Scientist: How does a small helical binder grip a surface where arginines and lysines surround hydrophobic side chains? That is the problem posed by this site on chloroplastic 30S ribosomal protein S16 from green plants.

The target sequence: MGMVRIRLARFGRKNLPFYRIFVADSRSPRDGKHLEVVGHYNPLPGKDGMKRIGVNSDRIKYWLSVGAQPSDTVRRLLNKAGILPAPPVPHMPKKGPNP

The starting binder: SKEQEEEMARKIPEYTEMNEEELEIAIARLIRAIDRHFDMLKEPGLSDKEDMRIDDNITLLVILLMYANDFLDEKKAASQ

This is the structural model for those sequences.
């Protein structure tokens, strides 16, 4: 009876990093099999000014409703995406509503 | 953790003072550090404590990366 977690994984090539947000059983290896990919974070400049964070909010909300636990990293990504409330961050130099 | 919050409080204001070139260098260093930590997670025989320590470090580094990228994106948008 493993706990379901929402984690970040590193994808992409050596000089072209790309992070995916995925759902997995807590006993699975981090680079092993996952249940579902539910988002991404692009750490490099996106084309056409696209957002760095993309999430499937419906799927994330489903997994949260069944008890999935996001890692601290994912929790902050979901906050930036407007799905979860902000954890406190000292001295934020820029504030603004997150669309 | 408390140490992570203190490190963020120290590093994030530094990013606000950097120009685009300095931010790009900081971002590249963060990405390399993150890659090294993900590689460390692949080593067999990690204890639960070491796994948690490495994961905590990845969390800090990704958070710093997100802020540095936000500032870089702001500076690039302002120059257009």
């Amino acid at each position: 009876m493993g706990m379901v977690r929402i984690r970040l994984a590193r994808f992409g090539r050596k000089n072209l990093p790309f992070y995916r947000i995925f759902v997995a059983d807590s006993r699975s290896p981090r680079d092993g099999k996952h249940l579902e990919v539910v988002g991404h974070y692009n750490p490099l400049p996106g084309k056409d000014g696209m957002k760095r964070i993309g999430v499937n909010s419906d799927r994330i909300k489903y997994w949260l409703s069944v008890g999935a636990q996001p890692s601290d990293t994912v929790r902050r990504l979901l906050n930036k995406a407007g799905i979860l409330p902000a954890p406190p961050v000292p001295h934020m130099p820029k504030k603004g509503p997150n669309p | 953790s408390k140490e992570q919050e203190e490190e963020m409080a120290r590093k994030i204001p530094e990013y606000t003072e950097m120009n685009e070139e300095e931010l790009e260098i900081a971002i590249a260093r963060l990405i390399r550090a993150i890659d090294r930590h993900f590689d460390m997670l692949k080593e067999p025989g990690l204890s639960d404590k070491e796994d948690m320590r490495i994961d905590d470090n990845i969390t800090l580094l990704v958070i710093l990366l997100m802020y540095a990228n936000d500032f870089l994106d702001e500076k690039k948008a302002a120059s257009q």

Colleague: The structures are computed, so every effect on binding is a prediction, not a measurement. Replacements are always in the binder, and each round is compared with the incumbent, the best design so far.

Scientist: The first round is D35I/D51A/F71L. D35 in helix 2 and D51 in helix 3 form salt bridges with target R10 and R30, while F71 has no steady partner.

Colleague: The variant is a poorer predicted binder, with no reliable pose. Removing acids that face arginines plausibly hurts.

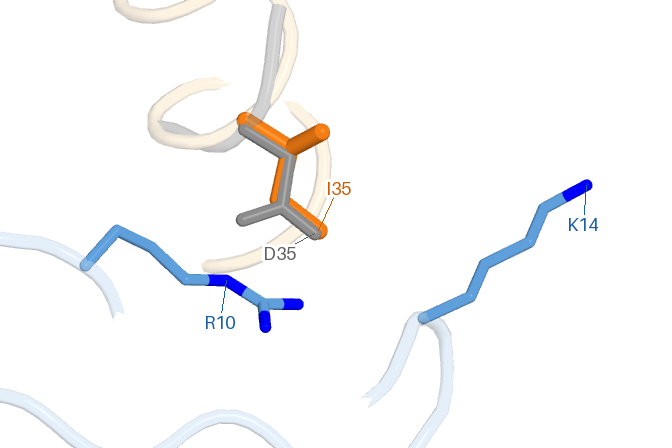
D35I overlaid on the earlier pose near target R10 and K14, with the old side chain gray, the new one orange and target residues blue. These views use one predicted model apiece and draw its polar contacts as dashes; the text follows the consensus of the predictions, so the two can differ.

Scientist: What about I34L/L65W? I34 in helix 2 rests on target Y19, and L65 in helix 3 on P43.

Colleague: It scores below the incumbent, and its placement is uncertain. Tryptophan may be too bulky, or leucine the wrong shape.

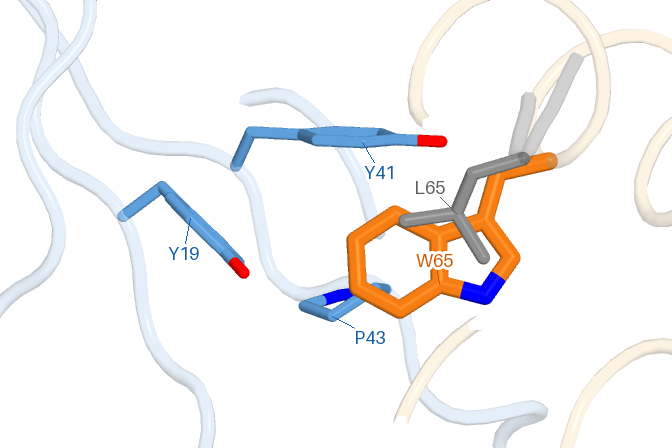
L65W with target Y19, Y41 and P43.

Scientist: In I31K/F38H/D70T, I31 touches target P17, F38 lies against R10 and Y19, and D70 pairs with K80.

Colleague: Predicted affinity is far lower, and no dependable pose emerges. Hydrophobic packing and a charge pair are disturbed together, so the blame can't be divided.

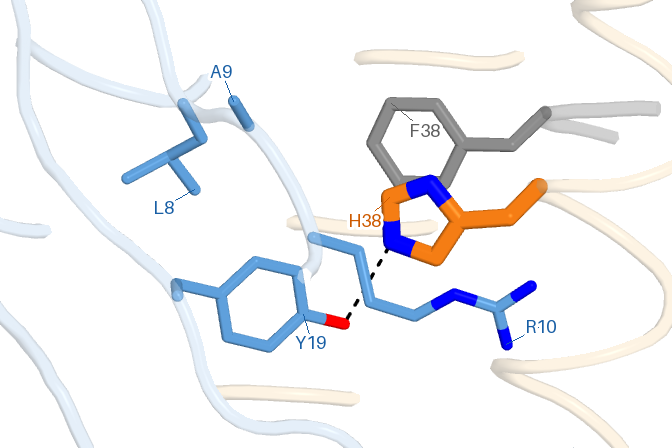
F38H with target L8, A9, R10 and Y19.

Scientist: D35H/Y67H/K76Y alters the partner of target R10, plus two helix 3 residues without steady contacts.

Colleague: Predicted binding is essentially unchanged, so the incumbent stays. H35 packs against target R10, P17 and Y19 and hydrogen-bonds to Y19, while binder Y76 reaches target G46 and K47. These gains may offset the lost salt bridge.

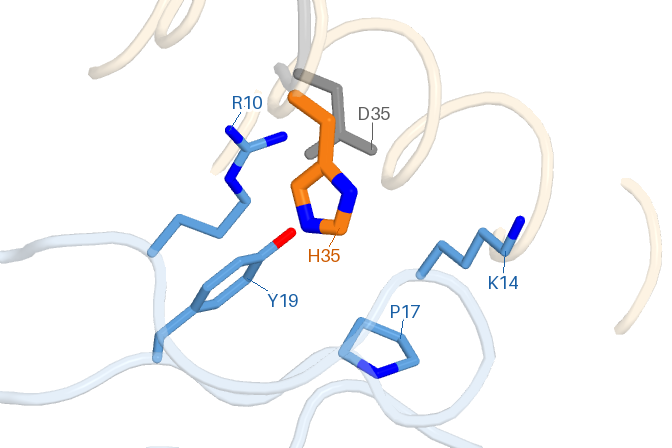
D35H with target R10, K14, P17 and Y19.

Scientist: E5D/I34V shortens two side chains. E5 in helix 1 grazes target P90, and I34 sits on Y19.

Colleague: This is a much better predicted binder and becomes the incumbent. The pose shifts: D5 forms a salt bridge with target R76, and V34 keeps Y19. Binder M8 also meets target R76, and binder Q4 hydrogen-bonds to T73, though binder D51 leaves R30. Helix 1 seems better seated, but neither replacement can take sole credit.

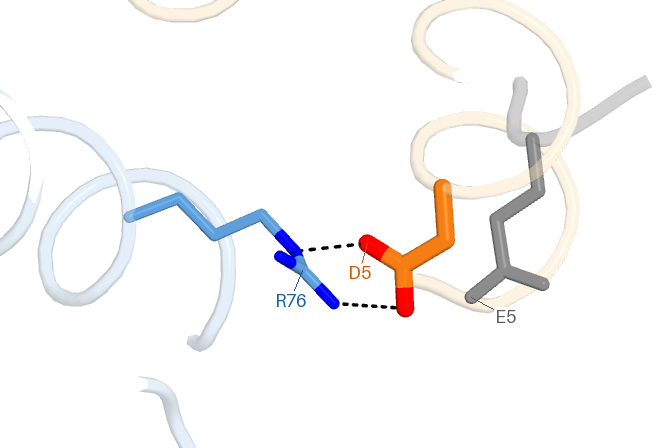
E5D with target R76.

Scientist: Next comes I58M/M66R in helix 3. I58 contacts target L8, and M66 lies against Y41, L77 and K80.

Colleague: The predicted effect is strongly negative, leaving no trustworthy pose. Arginine probably suits a hydrophobic patch beside a lysine badly, though M58 may contribute.

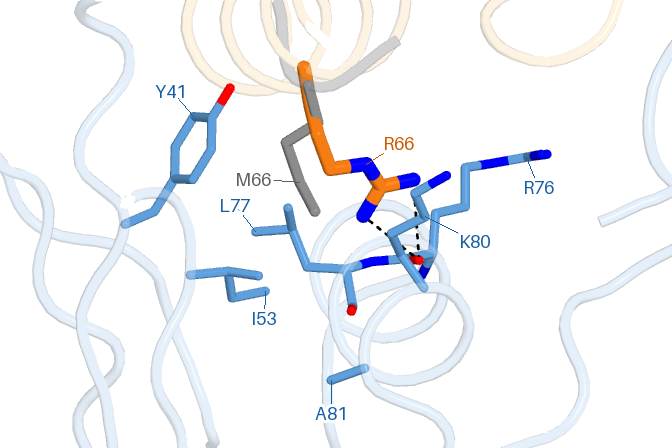
M66R with target Y41, I53, R76, L77, K80 and A81.

Scientist: And K2R/F38H? K2 has no steady partner, while F38 now spans target L8, A9, R10 and Y19.

Colleague: It scores far below the incumbent. R2 remains unengaged, and H38 retains only R10. The smaller, more polar ring likely covers this patch poorly.

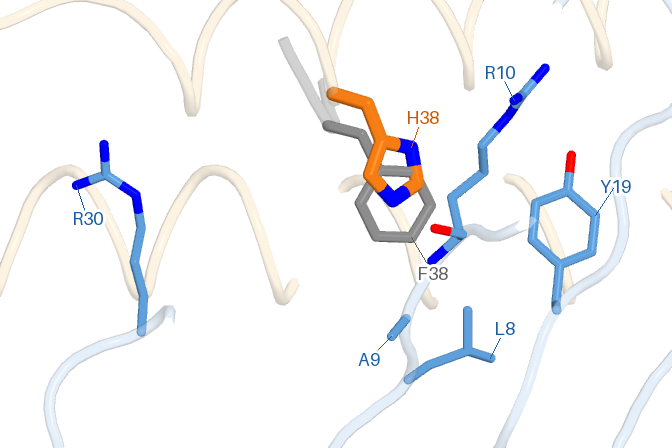
F38H with target L8, A9, R10, Y19 and R30.

Scientist: K2L/I63K changes K2 again, along with I63, which nestles against target T73, R76 and L77.

Colleague: It is predicted to impair binding greatly. K63 forms a salt bridge with target D72, but the pose shifts and helix 1 loses its hold on T73 and R76. The new charge pair apparently can't repay the lost packing.

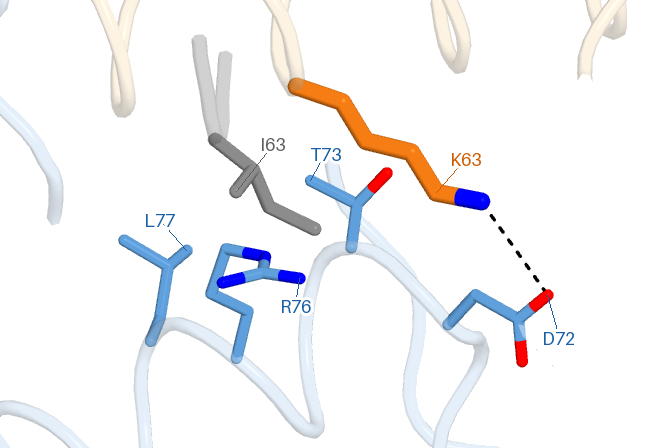
I63K with target D72, T73, R76 and L77.

Scientist: In Q4N/D39E/D55A, Q4 hydrogen-bonds to target T73, D39 has no steady contact, and D55 pairs with R7 and R30.

Colleague: Predicted affinity is higher, making this the incumbent. N4 keeps the hydrogen bond, E39 stays free, and A55 only brushes R7. Binder D56 gains packing on target T73, and binder M66 on I53. D55's salt bridges appear dispensable here, although the contacts don't clearly explain the gain.

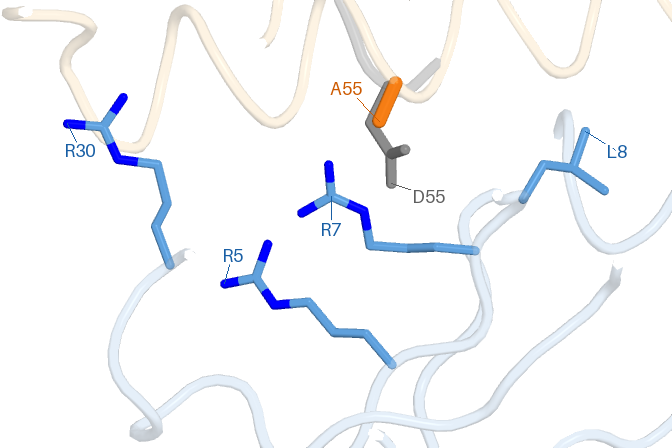
D55A with target R5, R7, L8 and R30.

Scientist: What of S1K/D51Y/D73N? S1 skims target D72 and T73, D51 now pairs with R7, and D73 with R52.

Colleague: That is a far poorer predicted binder. It adopts a different pose, in which none of the new residues makes steady contact. Removing acids and adding lysine probably weakens attraction to this basic surface.

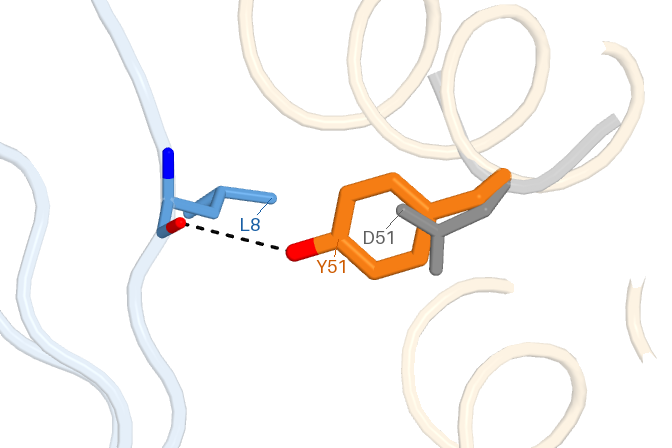
D51Y near target L8, with the old binder overlaid on the new pose.

Scientist: D51M/I58V changes the acid facing target R7 and the isoleucine on L8.

Colleague: The predicted effect is sharply negative, and the pose is unresolved. Methionine can't form the salt bridge, and valine might offer less packing.

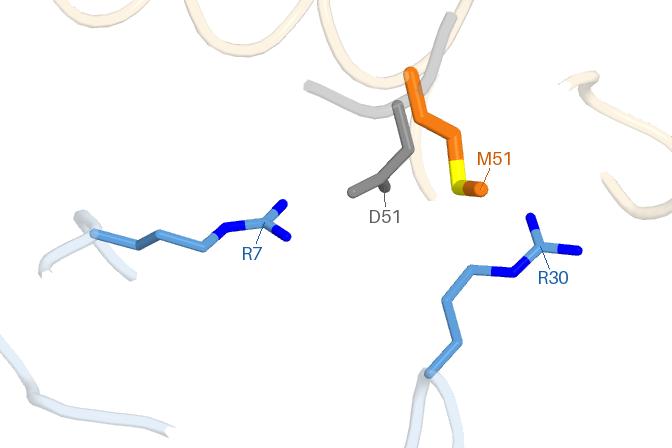
D51M overlaid on the earlier pose near target R7 and R30.

Scientist: Consider M8Y/D35Q/N69D. M8 leans on target R76, and D35 pairs with R10. N69 hydrogen-bonds to Y41, R52 and the backbone of P43.

Colleague: It scores well below the incumbent, without a credible pose. Aspartate lacks asparagine's side-chain hydrogen-bond donor, which the P43 carbonyl presumably needs, but the other replacements could matter too.

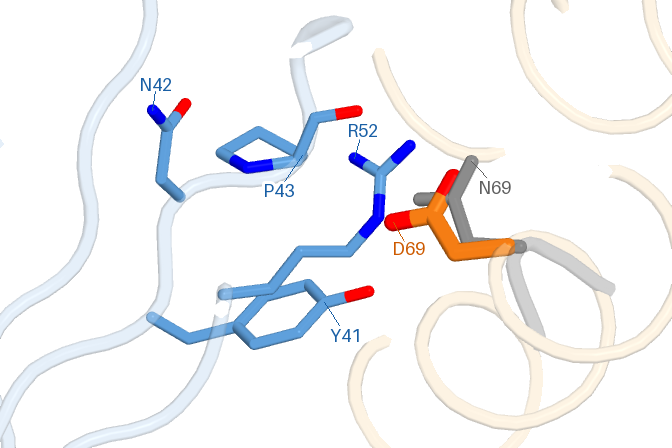
N69D overlaid on the earlier pose near target Y41, N42, P43 and R52.

Scientist: L46P/Y67L/N69E revisits N69. Loop residue L46 touches target R30 and hydrogen-bonds to it through the backbone, while Y67 now rests on K80.

Colleague: Predicted affinity is much lower, again with no settled pose. Glutamate also lacks that donor, and proline may distort the loop.

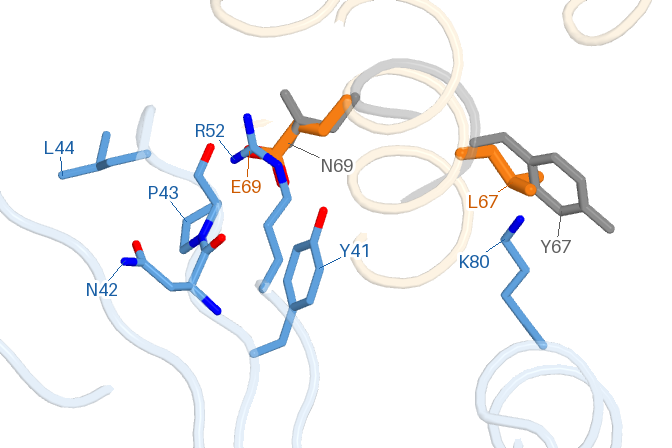
N69E and Y67L overlaid on the earlier pose near target Y41, P43, R52 and K80.

Scientist: How does I27L/I58V fare? I27 in helix 2 hardly reaches target P43, and I58 contacts L8.

Colleague: It scores level with the incumbent, which stays. L27 has no steady partner, and V58 still meets L8. Valine seems adequate, pointing to D51M as the likelier cause of the D51M/I58V loss.

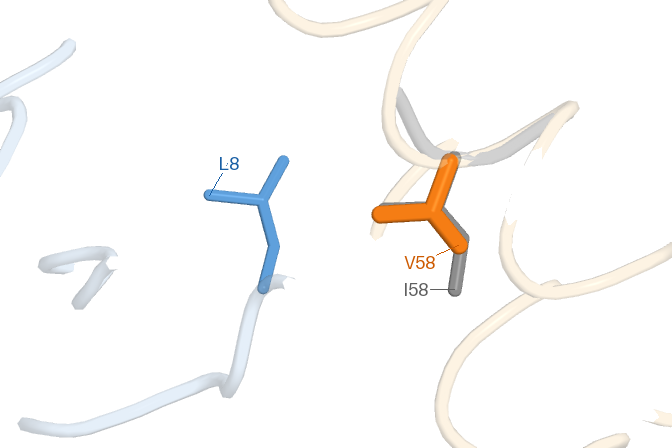
I58V with target L8.

Scientist: F38N/D56Y replaces the ring over target L8, A9, R10 and Y19, and the acid hydrogen-bonded to S71 and T73.

Colleague: It is predicted to impair binding severely. N38 touches only R10, as histidine did, and Y56 lies against T73 without the hydrogen bonds. Both losses probably count.

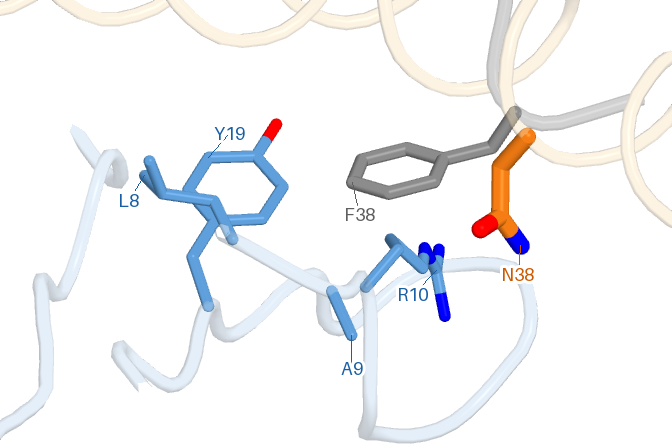
F38N with target L8, A9, R10 and Y19.

Scientist: D56E/L65V lengthens that acid and shortens the leucine on target Y41 and P43.

Colleague: It is a much poorer predicted binder, with no convincing pose. These replacements preserve charge and hydrophobic character, so reach and shape may be what matters.

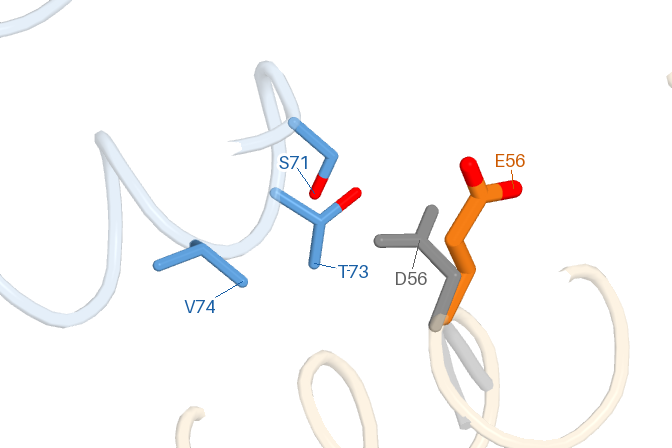
D56E overlaid on the earlier pose near target S71, T73 and V74.

Scientist: In N4F/D5Q, N4 hydrogen-bonds to target T73 and D5 pairs with R76.

Colleague: The predicted effect is negative. F4 finds no steady partner, Q5 merely grazes T73, and binder M8 slips off R76. Helix 1 appears to rely on those polar anchors.

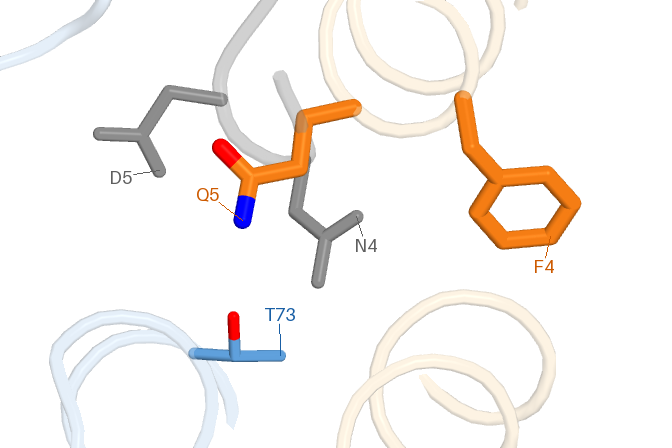
N4F and D5Q near target T73, with the old binder overlaid on the new pose.

Scientist: Which design comes out best?

Colleague: The one carrying Q4N/E5D/I34V/D39E/D55A. It is a far better predicted binder than the start, with a confidently modelled interface.

Its sequence: SKENDEEMARKIPEYTEMNEEELEIAIARLIRAVDRHFEMLKEPGLSDKEDMRIADNITLLVILLMYANDFLDEKKAASQ

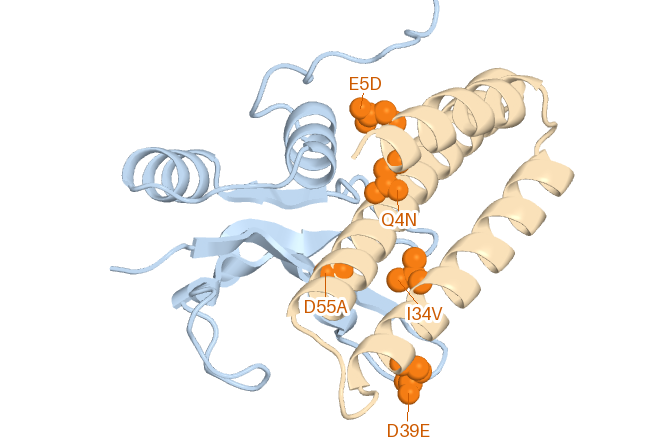
The final complex, with the target pale blue, the binder pale orange and side chains that differ from the start as orange spheres.

Scientist: So what does this target want?

Colleague: The predictions favor a hydrophobic center, though replacements came in groups, so individual roles are inferred. Binder F38 covers target L8 and Y19, with compact V34 alongside and isoleucine or valine at 58. Binder I63 and M66 cover target L77, and binder L65 fits Y41 and P43.

Around that center, they favor binder acids D5, D51, D70 and D73 facing target R76, R7, K80 and R52, respectively. Binder D35 meets target R10, though histidine may serve. Short polar side chains supply hydrogen bonds: binder N4 and D56 to target T73, and binder N69 to target Y41, P43 and R52.

They argue against polar residues at binder 38, positive charges at 63 or 66, acids at 69, removing the acid at 51, and resizing 56 or 65.